Designing a minibinder for a Campylobacter ferritin-like domain-containing protein

Target sequence: LCEFNHDHQAIIRKNSQVNILHPTRIRRPKQANSPIALAKILHSVAHIEYSAINLALDASYRFKNLPFKFYQDWLEVADEEIKHFLLLENVLNELGFKYGDFDAHDNLEQALFLTKDNLAHRMGIVHRGLEAKGLDANPFVLKKLNSTNHPIKTLFNEIFKIILDDEIKHVSKGDIWWNYAKEKNE

Starting binder sequence: MKEELKKLSRIAKAFLKHSKDEPNYEAKNLKISENGLEYEVDKGPYIVRYKLDEDGEMIEKKIKRK

Here is the predicted structure of the unmutated complex.
Amino acid sequence: LCEFNHDHQAIIRKNSQVNILHPTRIRRPKQANSPIALAKILHSVAHIEYSAINLALDASYRFKNLPFKFYQDWLEVADEEIKHFLLLENVLNELGFKYGDFDAHDNLEQALFLTKDNLAHRMGIVHRGLEAKGLDANPFVLKKLNSTNHPIKTLFNEIFKIILDDEIKHVSKGDIWWNYAKEKNE
Amino acid sequence: MKEELKKLSRIAKAFLKHSKDEPNYEAKNLKISENGLEYEVDKGPYIVRYKLDEDGEMIEKKIKRK
């Protein structure tokens, strides 16, 4: 998580628990037909949720002088993403793995950097575009996960229902503040 | 890392609770970490600075004239 000792620094902490590779070097399983394949898929989702914590915190820190509702919305998003990450971390631990056991990409963090100076770009590109895609692949990710016969299946299906319900609200908040930024010509 | 996230969650929830009935003021200089949260509200002729500690408890409410 981010260090908060400088007014102009990003609040996104470099993720030292995960080795970052270019997305083309990340091999994703096509099916969850082994415990390690199952764990790799779940880990990739956990990493997206971790990145989403930092994106929401950065939005609440970086963009100044906005209505209180903006900060309430993005701190609520951050809290919900923390919930999602911790739930997925528990599933990984139940499988005998931990967050950081697999490589990941930093596409969400790169999008944060590219949109740091413009609220409309941040809301449009990150929160409407990339964040929605993170779990809009949800039916396909769940289809892969549900190919397993592992007893943890019931648990991760319950978790993904929670994530989906929350992510719909997160995308909606992105739309609201994107429209706000456009109306203010920002 | 798990403990840092839990502190951030607690602090975020405290902010939501403290701010739920705020008028349509703008927040300034909001900063959050596992050590707490601070922010300022521009009330027109003065600025109010709030600070929450790592437990989400309000530990500062300071009024500054502009």

Every structure and every effect on binding described here comes from computation, not experiment.

The starting binder is the first baseline. Its E26, on the first strand, rests against target N65 and L66. In the model, does E26T tighten or loosen the complex?

Result: It tightens the modelled complex, and E26T enters the baseline. Threonine keeps only the N65 contact, so the gain may come from shedding a long, charged side chain.

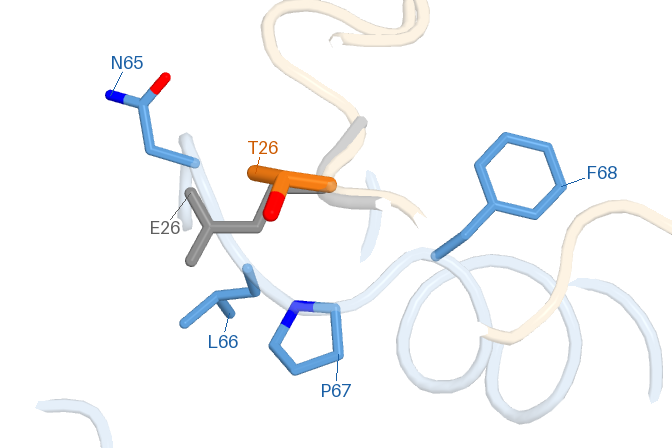
E26T beside target N65, L66, P67 and F68, with the old side chain gray, the new one orange and target residues blue. Throughout, dashed lines are the polar contacts of just the one model drawn; only those that persist from model to model count as bonds in the text.

Binder L8, in the first helix, touches target I12. Which is predicted to bind more tightly, the L8E design or the baseline?

Result: The baseline. Glutamate gains a salt bridge to target R13 and a hydrogen bond to the backbone of C2, but binder A27 loses its backbone bond to target N65. The new polar contacts apparently cannot repay that and the lost hydrophobic side chain.

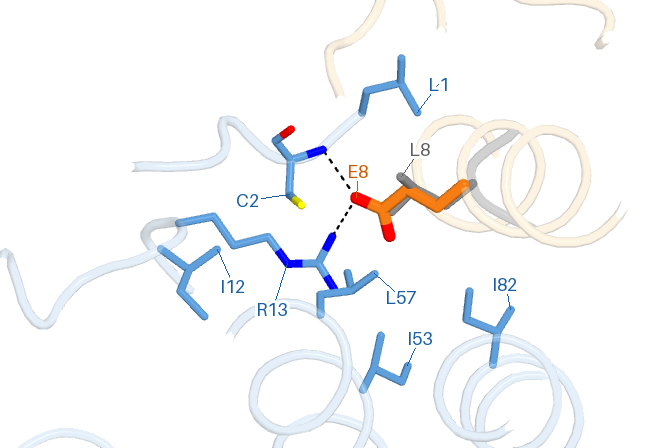
L8E with target L1, C2, I12 and R13.

Binder V41, on the second strand, lies against target F68. Would V41T change predicted binding?

Result: Yes, it weakens. Threonine only grazes F68. It has nearly valine's shape, so its hydroxyl probably suits the aromatic ring less well than a methyl does.

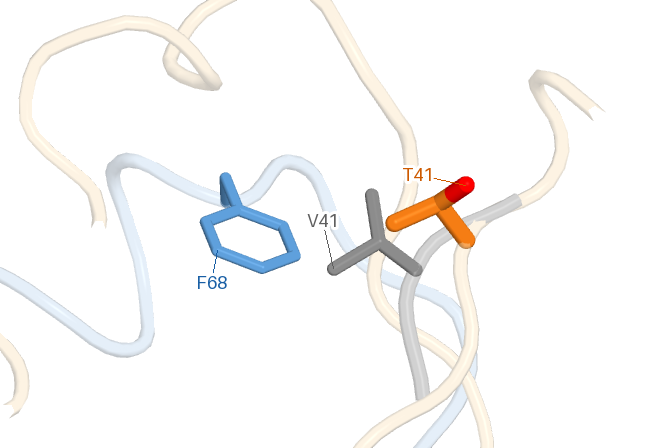
V41T near target F68.

Binder K13, in the first helix, forms a salt bridge with target D79. Suppose we introduce K13R: what happens?

Result: Little change in predicted binding. Arginine keeps the bridge, suggesting that either positive side chain serves.

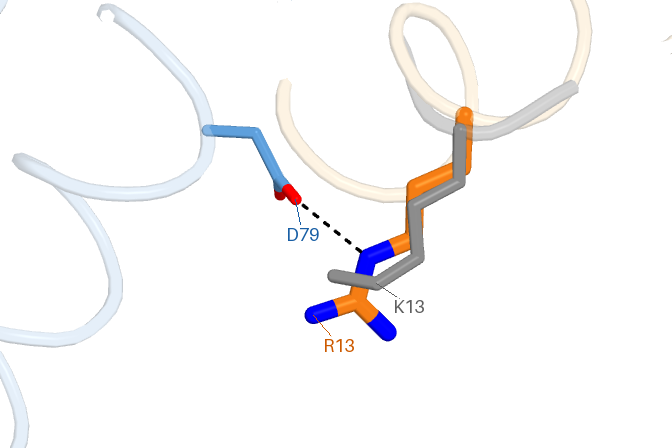
K13R beside target D79.

Binder T26 touches target N65. Is the T26Y design predicted to be a better binder than the baseline?

Result: No, they are on par, and threonine stays. Tyrosine exchanges N65 for target L66 and P67, apparently an even trade.

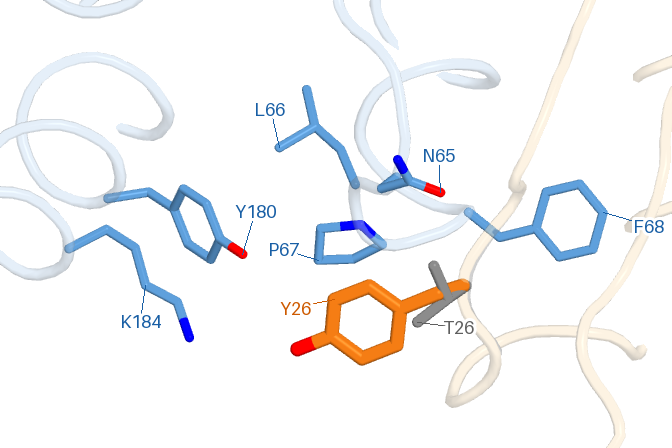
T26Y with target N65, L66, P67 and F68.

Binder L37, on the second strand, just brushes target L75. Does L37I tighten or loosen the modelled complex?

Result: Neither, so leucine stays. Isoleucine makes the same marginal contact, which probably contributes little either way.

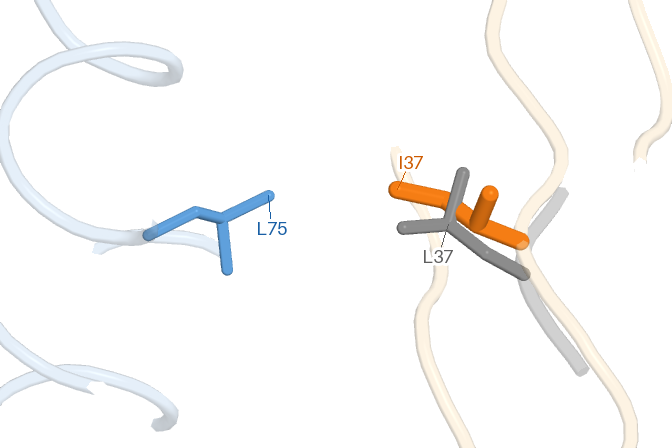
L37I near target L75.

The binder's K64, on the fourth strand, has no lasting contact with the target. Which should bind more tightly in the model, K64I or the baseline?

Result: They look equivalent. Isoleucine does not engage the target either, and it is not kept.

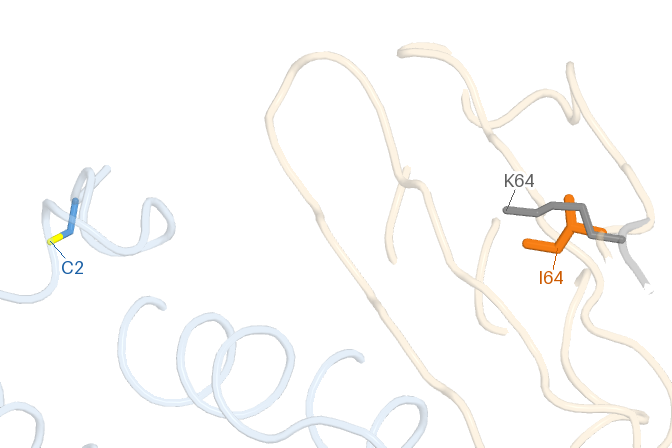
Binder K64I with target C2.

Binder S19, in the first helix, touches target F68 and hydrogen-bonds to Q72 through both backbone and side chain. Would S19L make any difference to predicted binding?

Result: Yes, it becomes far weaker. Leucine cannot make the side-chain hydrogen bond, and binder F15 loses contact with target F68, Y71 and Q72. The extra bulk probably disturbs a close fit.

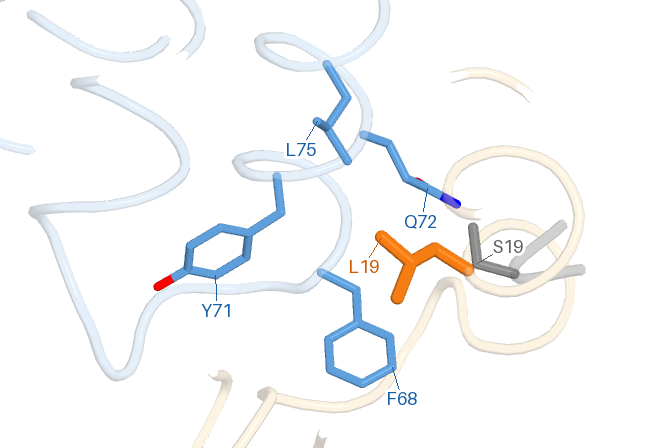
S19L among target F68, Y71, Q72 and L75.

Binder K20, in a loop, grazes target Q72, while E40, on the second strand, makes no steady contact. What happens if we introduce K20S+E40D?

Result: Predicted binding hardly changes, and the pair is dropped. Neither new residue holds on to the target, and a new salt bridge between binder E34 and target R13 brings no evident gain.

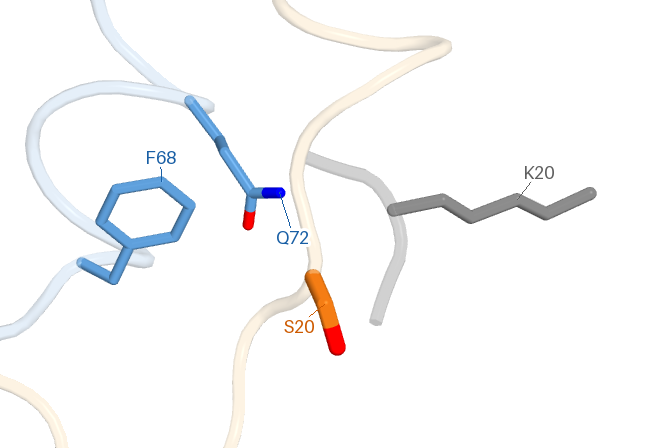
K20S with target F68 and Q72.

Binder E22, in the loop after the first helix, lies against target F68. Does E22L make a better binder in the model?

Result: Yes, and it joins the baseline. Leucine keeps the F68 contact, probably offering the ring a better partner than a charged carboxylate. Binder N29 also gains a hydrogen bond to target K64.

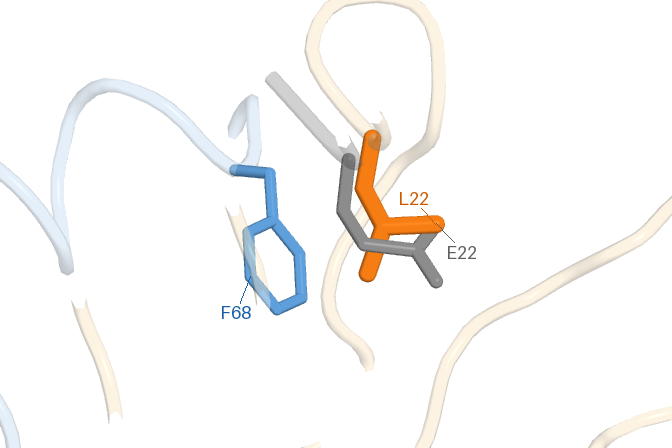
E22L beside target F68.

Binder A12, in the first helix, only just reaches target L75 and D79. Does A12Y tighten or loosen the modelled complex?

Result: It loosens it. Tyrosine contacts target L57, L75, A78, D79 and I82, but binder L5 loses target I53 and binder L30 loses L75. The ring may be too large, gaining contacts at its neighbours' expense.

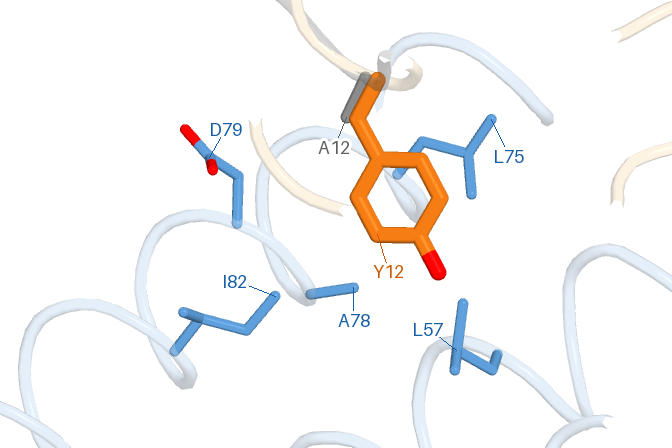
A12Y among target L57, L75, A78, D79 and I82.

Binder A12 therefore remains, at the edge of target L75 and D79. Compare A12I with the baseline: which is predicted to bind more tightly?

Result: The A12I design, which becomes the baseline. Isoleucine settles against both residues, although binder F15 loses target Y71. It seems to fill space that alanine leaves empty without tyrosine's crowding.

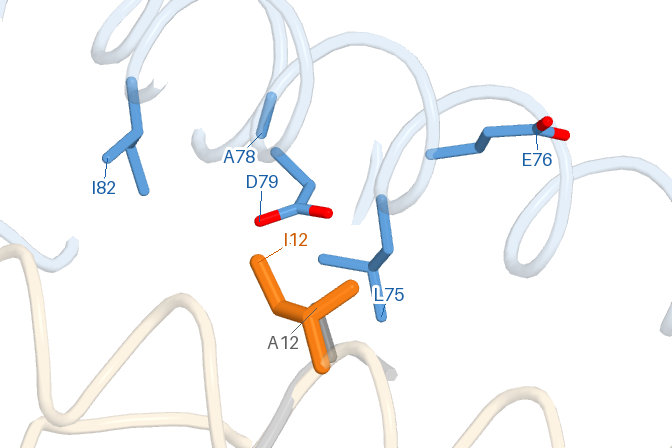
A12I among target L75, E76, A78, D79 and I82.

Return to binder T26, against target N65. Would T26K alter predicted binding?

Result: Yes, it weakens. Lysine touches target L66 instead. With glutamate and lysine both trailing threonine, and tyrosine matching it, this position seems to prefer an uncharged residue.

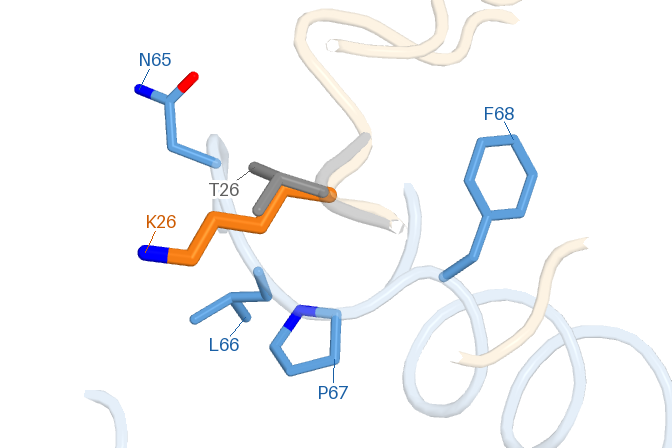
T26K with target N65, L66, P67 and F68.

Binder S19 still touches target F68 and hydrogen-bonds to Q72. Suppose we introduce S19I: what follows?

Result: Binding is predicted to weaken. Isoleucine touches both residues but makes neither hydrogen bond, and binder F15 loses Q72. Hydrophobic contact seems a poor replacement for serine's bonds.

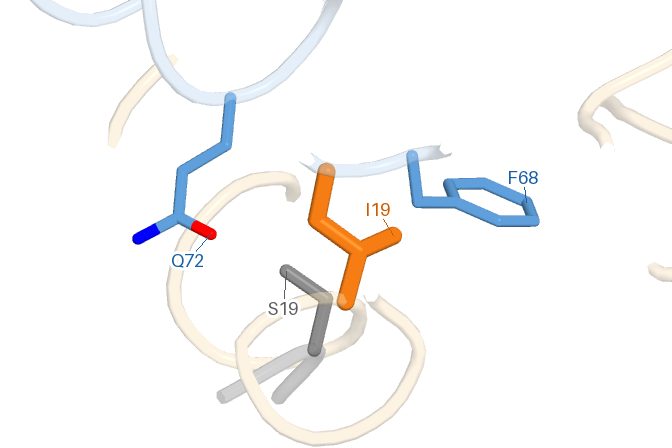
S19I beside target F68 and Q72.

Take the same serine, with its contacts to target F68 and Q72. Now that the baseline carries L22 and I12, is the S19L design predicted to be the better binder?

Result: No, it is far poorer. The side-chain bond to Q72 disappears, binder F15 loses Q72, and binder P23 loses target K69. Small size and a hydroxyl both plausibly matter here.

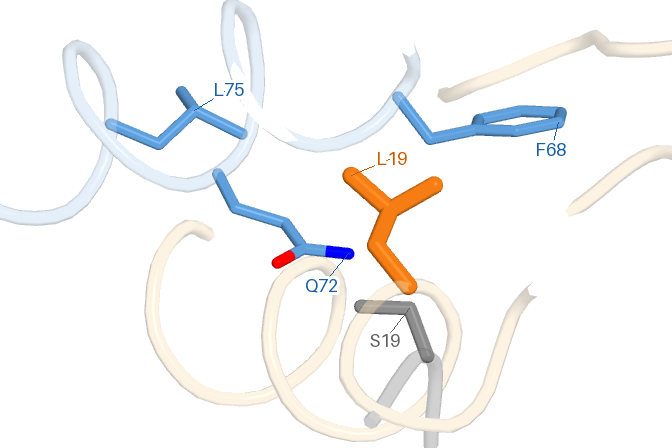
S19L with target F68, Q72 and L75.

Binder Y39, on the second strand, rests against target F68. Does Y39R tighten or loosen the modelled complex?

Result: It loosens it greatly. Arginine still reaches F68, but binder A27 and K28 lose hydrogen bonds to target N65, and binder F15 loses Q72. The tyrosine ring probably supports the surrounding interface as a flexible, charged side chain cannot.

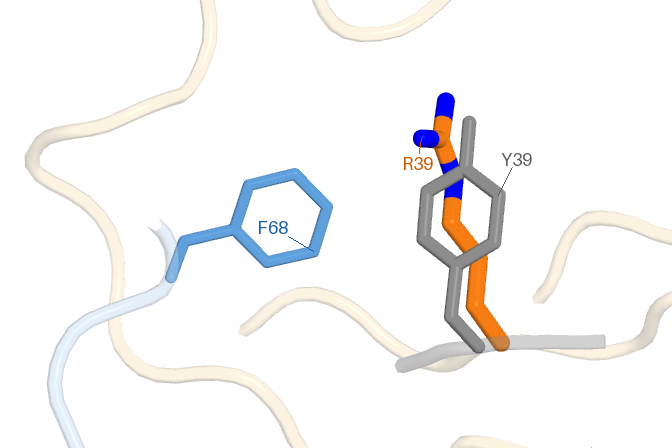
Y39R beside target F68.

Binder P23, in the loop, touches target K69 and makes backbone hydrogen bonds with F68 and K69. Binder K31, on the first strand, has no steady contact in this baseline. Which is predicted to bind more tightly, P23K+K31D or the baseline?

Result: The P23K+K31D design, and both substitutions are carried forward. K23 still touches K69 but lacks those backbone bonds, D31 meets target Y61, and binder K28 gains a backbone bond with target N65. Better strand pairing may explain the gain, but neither substitution can be credited alone.

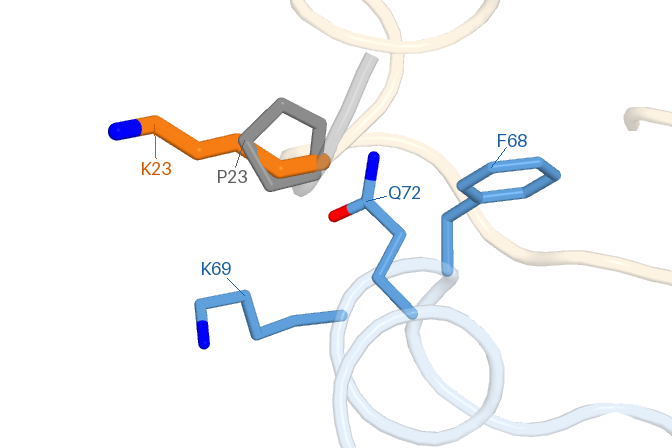
P23K with target F68, K69 and Q72.

Binder Y25, in the loop, makes a backbone hydrogen bond with target F68. Binder A27, on the first strand, bonds to the backbone of target N65 and L66 and touches F68 and Y71. Would Y25T+A27P change predicted binding?

Result: Yes, it becomes far weaker. T25 keeps its bond and P27 still touches both rings, but the backbone bonds from binder positions 27 and 28 vanish. Proline lacks an amide hydrogen and plausibly breaks the strand pairing, though its effect is not separated from that of Y25T.

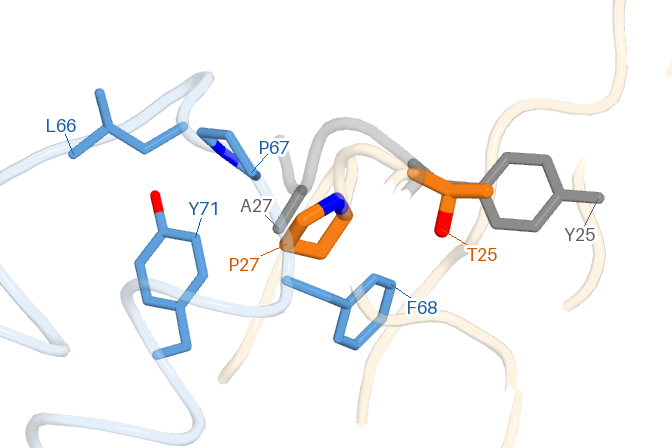
Y25T+A27P with target L66, P67, F68 and Y71.

The best design overall carries A12I+E22L+P23K+E26T+K31D and is predicted to bind far better than the starting binder.

Final binder sequence: MKEELKKLSRIIKAFLKHSKDLKNYTAKNLDISENGLEYEVDKGPYIVRYKLDEDGEMIEKKIKRK

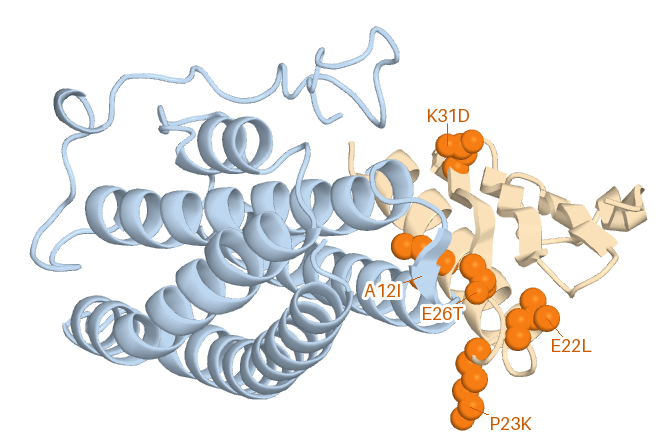
The final complex, with the target pale blue, the binder pale orange and side chains that differ from the start shown as orange spheres.

So what does this target want? The predictions favor a nonpolar or aromatic surround for target F68, supplied by binder F15, L22, A27, Y39 and V41. They also favor a binder strand whose backbone, at A27 and K28, pairs with target N65 and L66, with an uncharged residue at position 26.

Along the binder's first helix, they favor leucine over glutamate at 8, a medium hydrophobic side chain at 12 against target L75, lysine or arginine at 13 for target D79, and serine at 19 for target Q72. Binder M1, L5, S9, L16, L30 and I32 also line the modelled interface, but their preferences are untested.

The predictions argue against bulky hydrophobic residues at binder position 19, tyrosine at 12, charged or more polar replacements at 39 and 41, and probably proline in the pairing strand. Extra contacts appear to help only when the surrounding fit survives.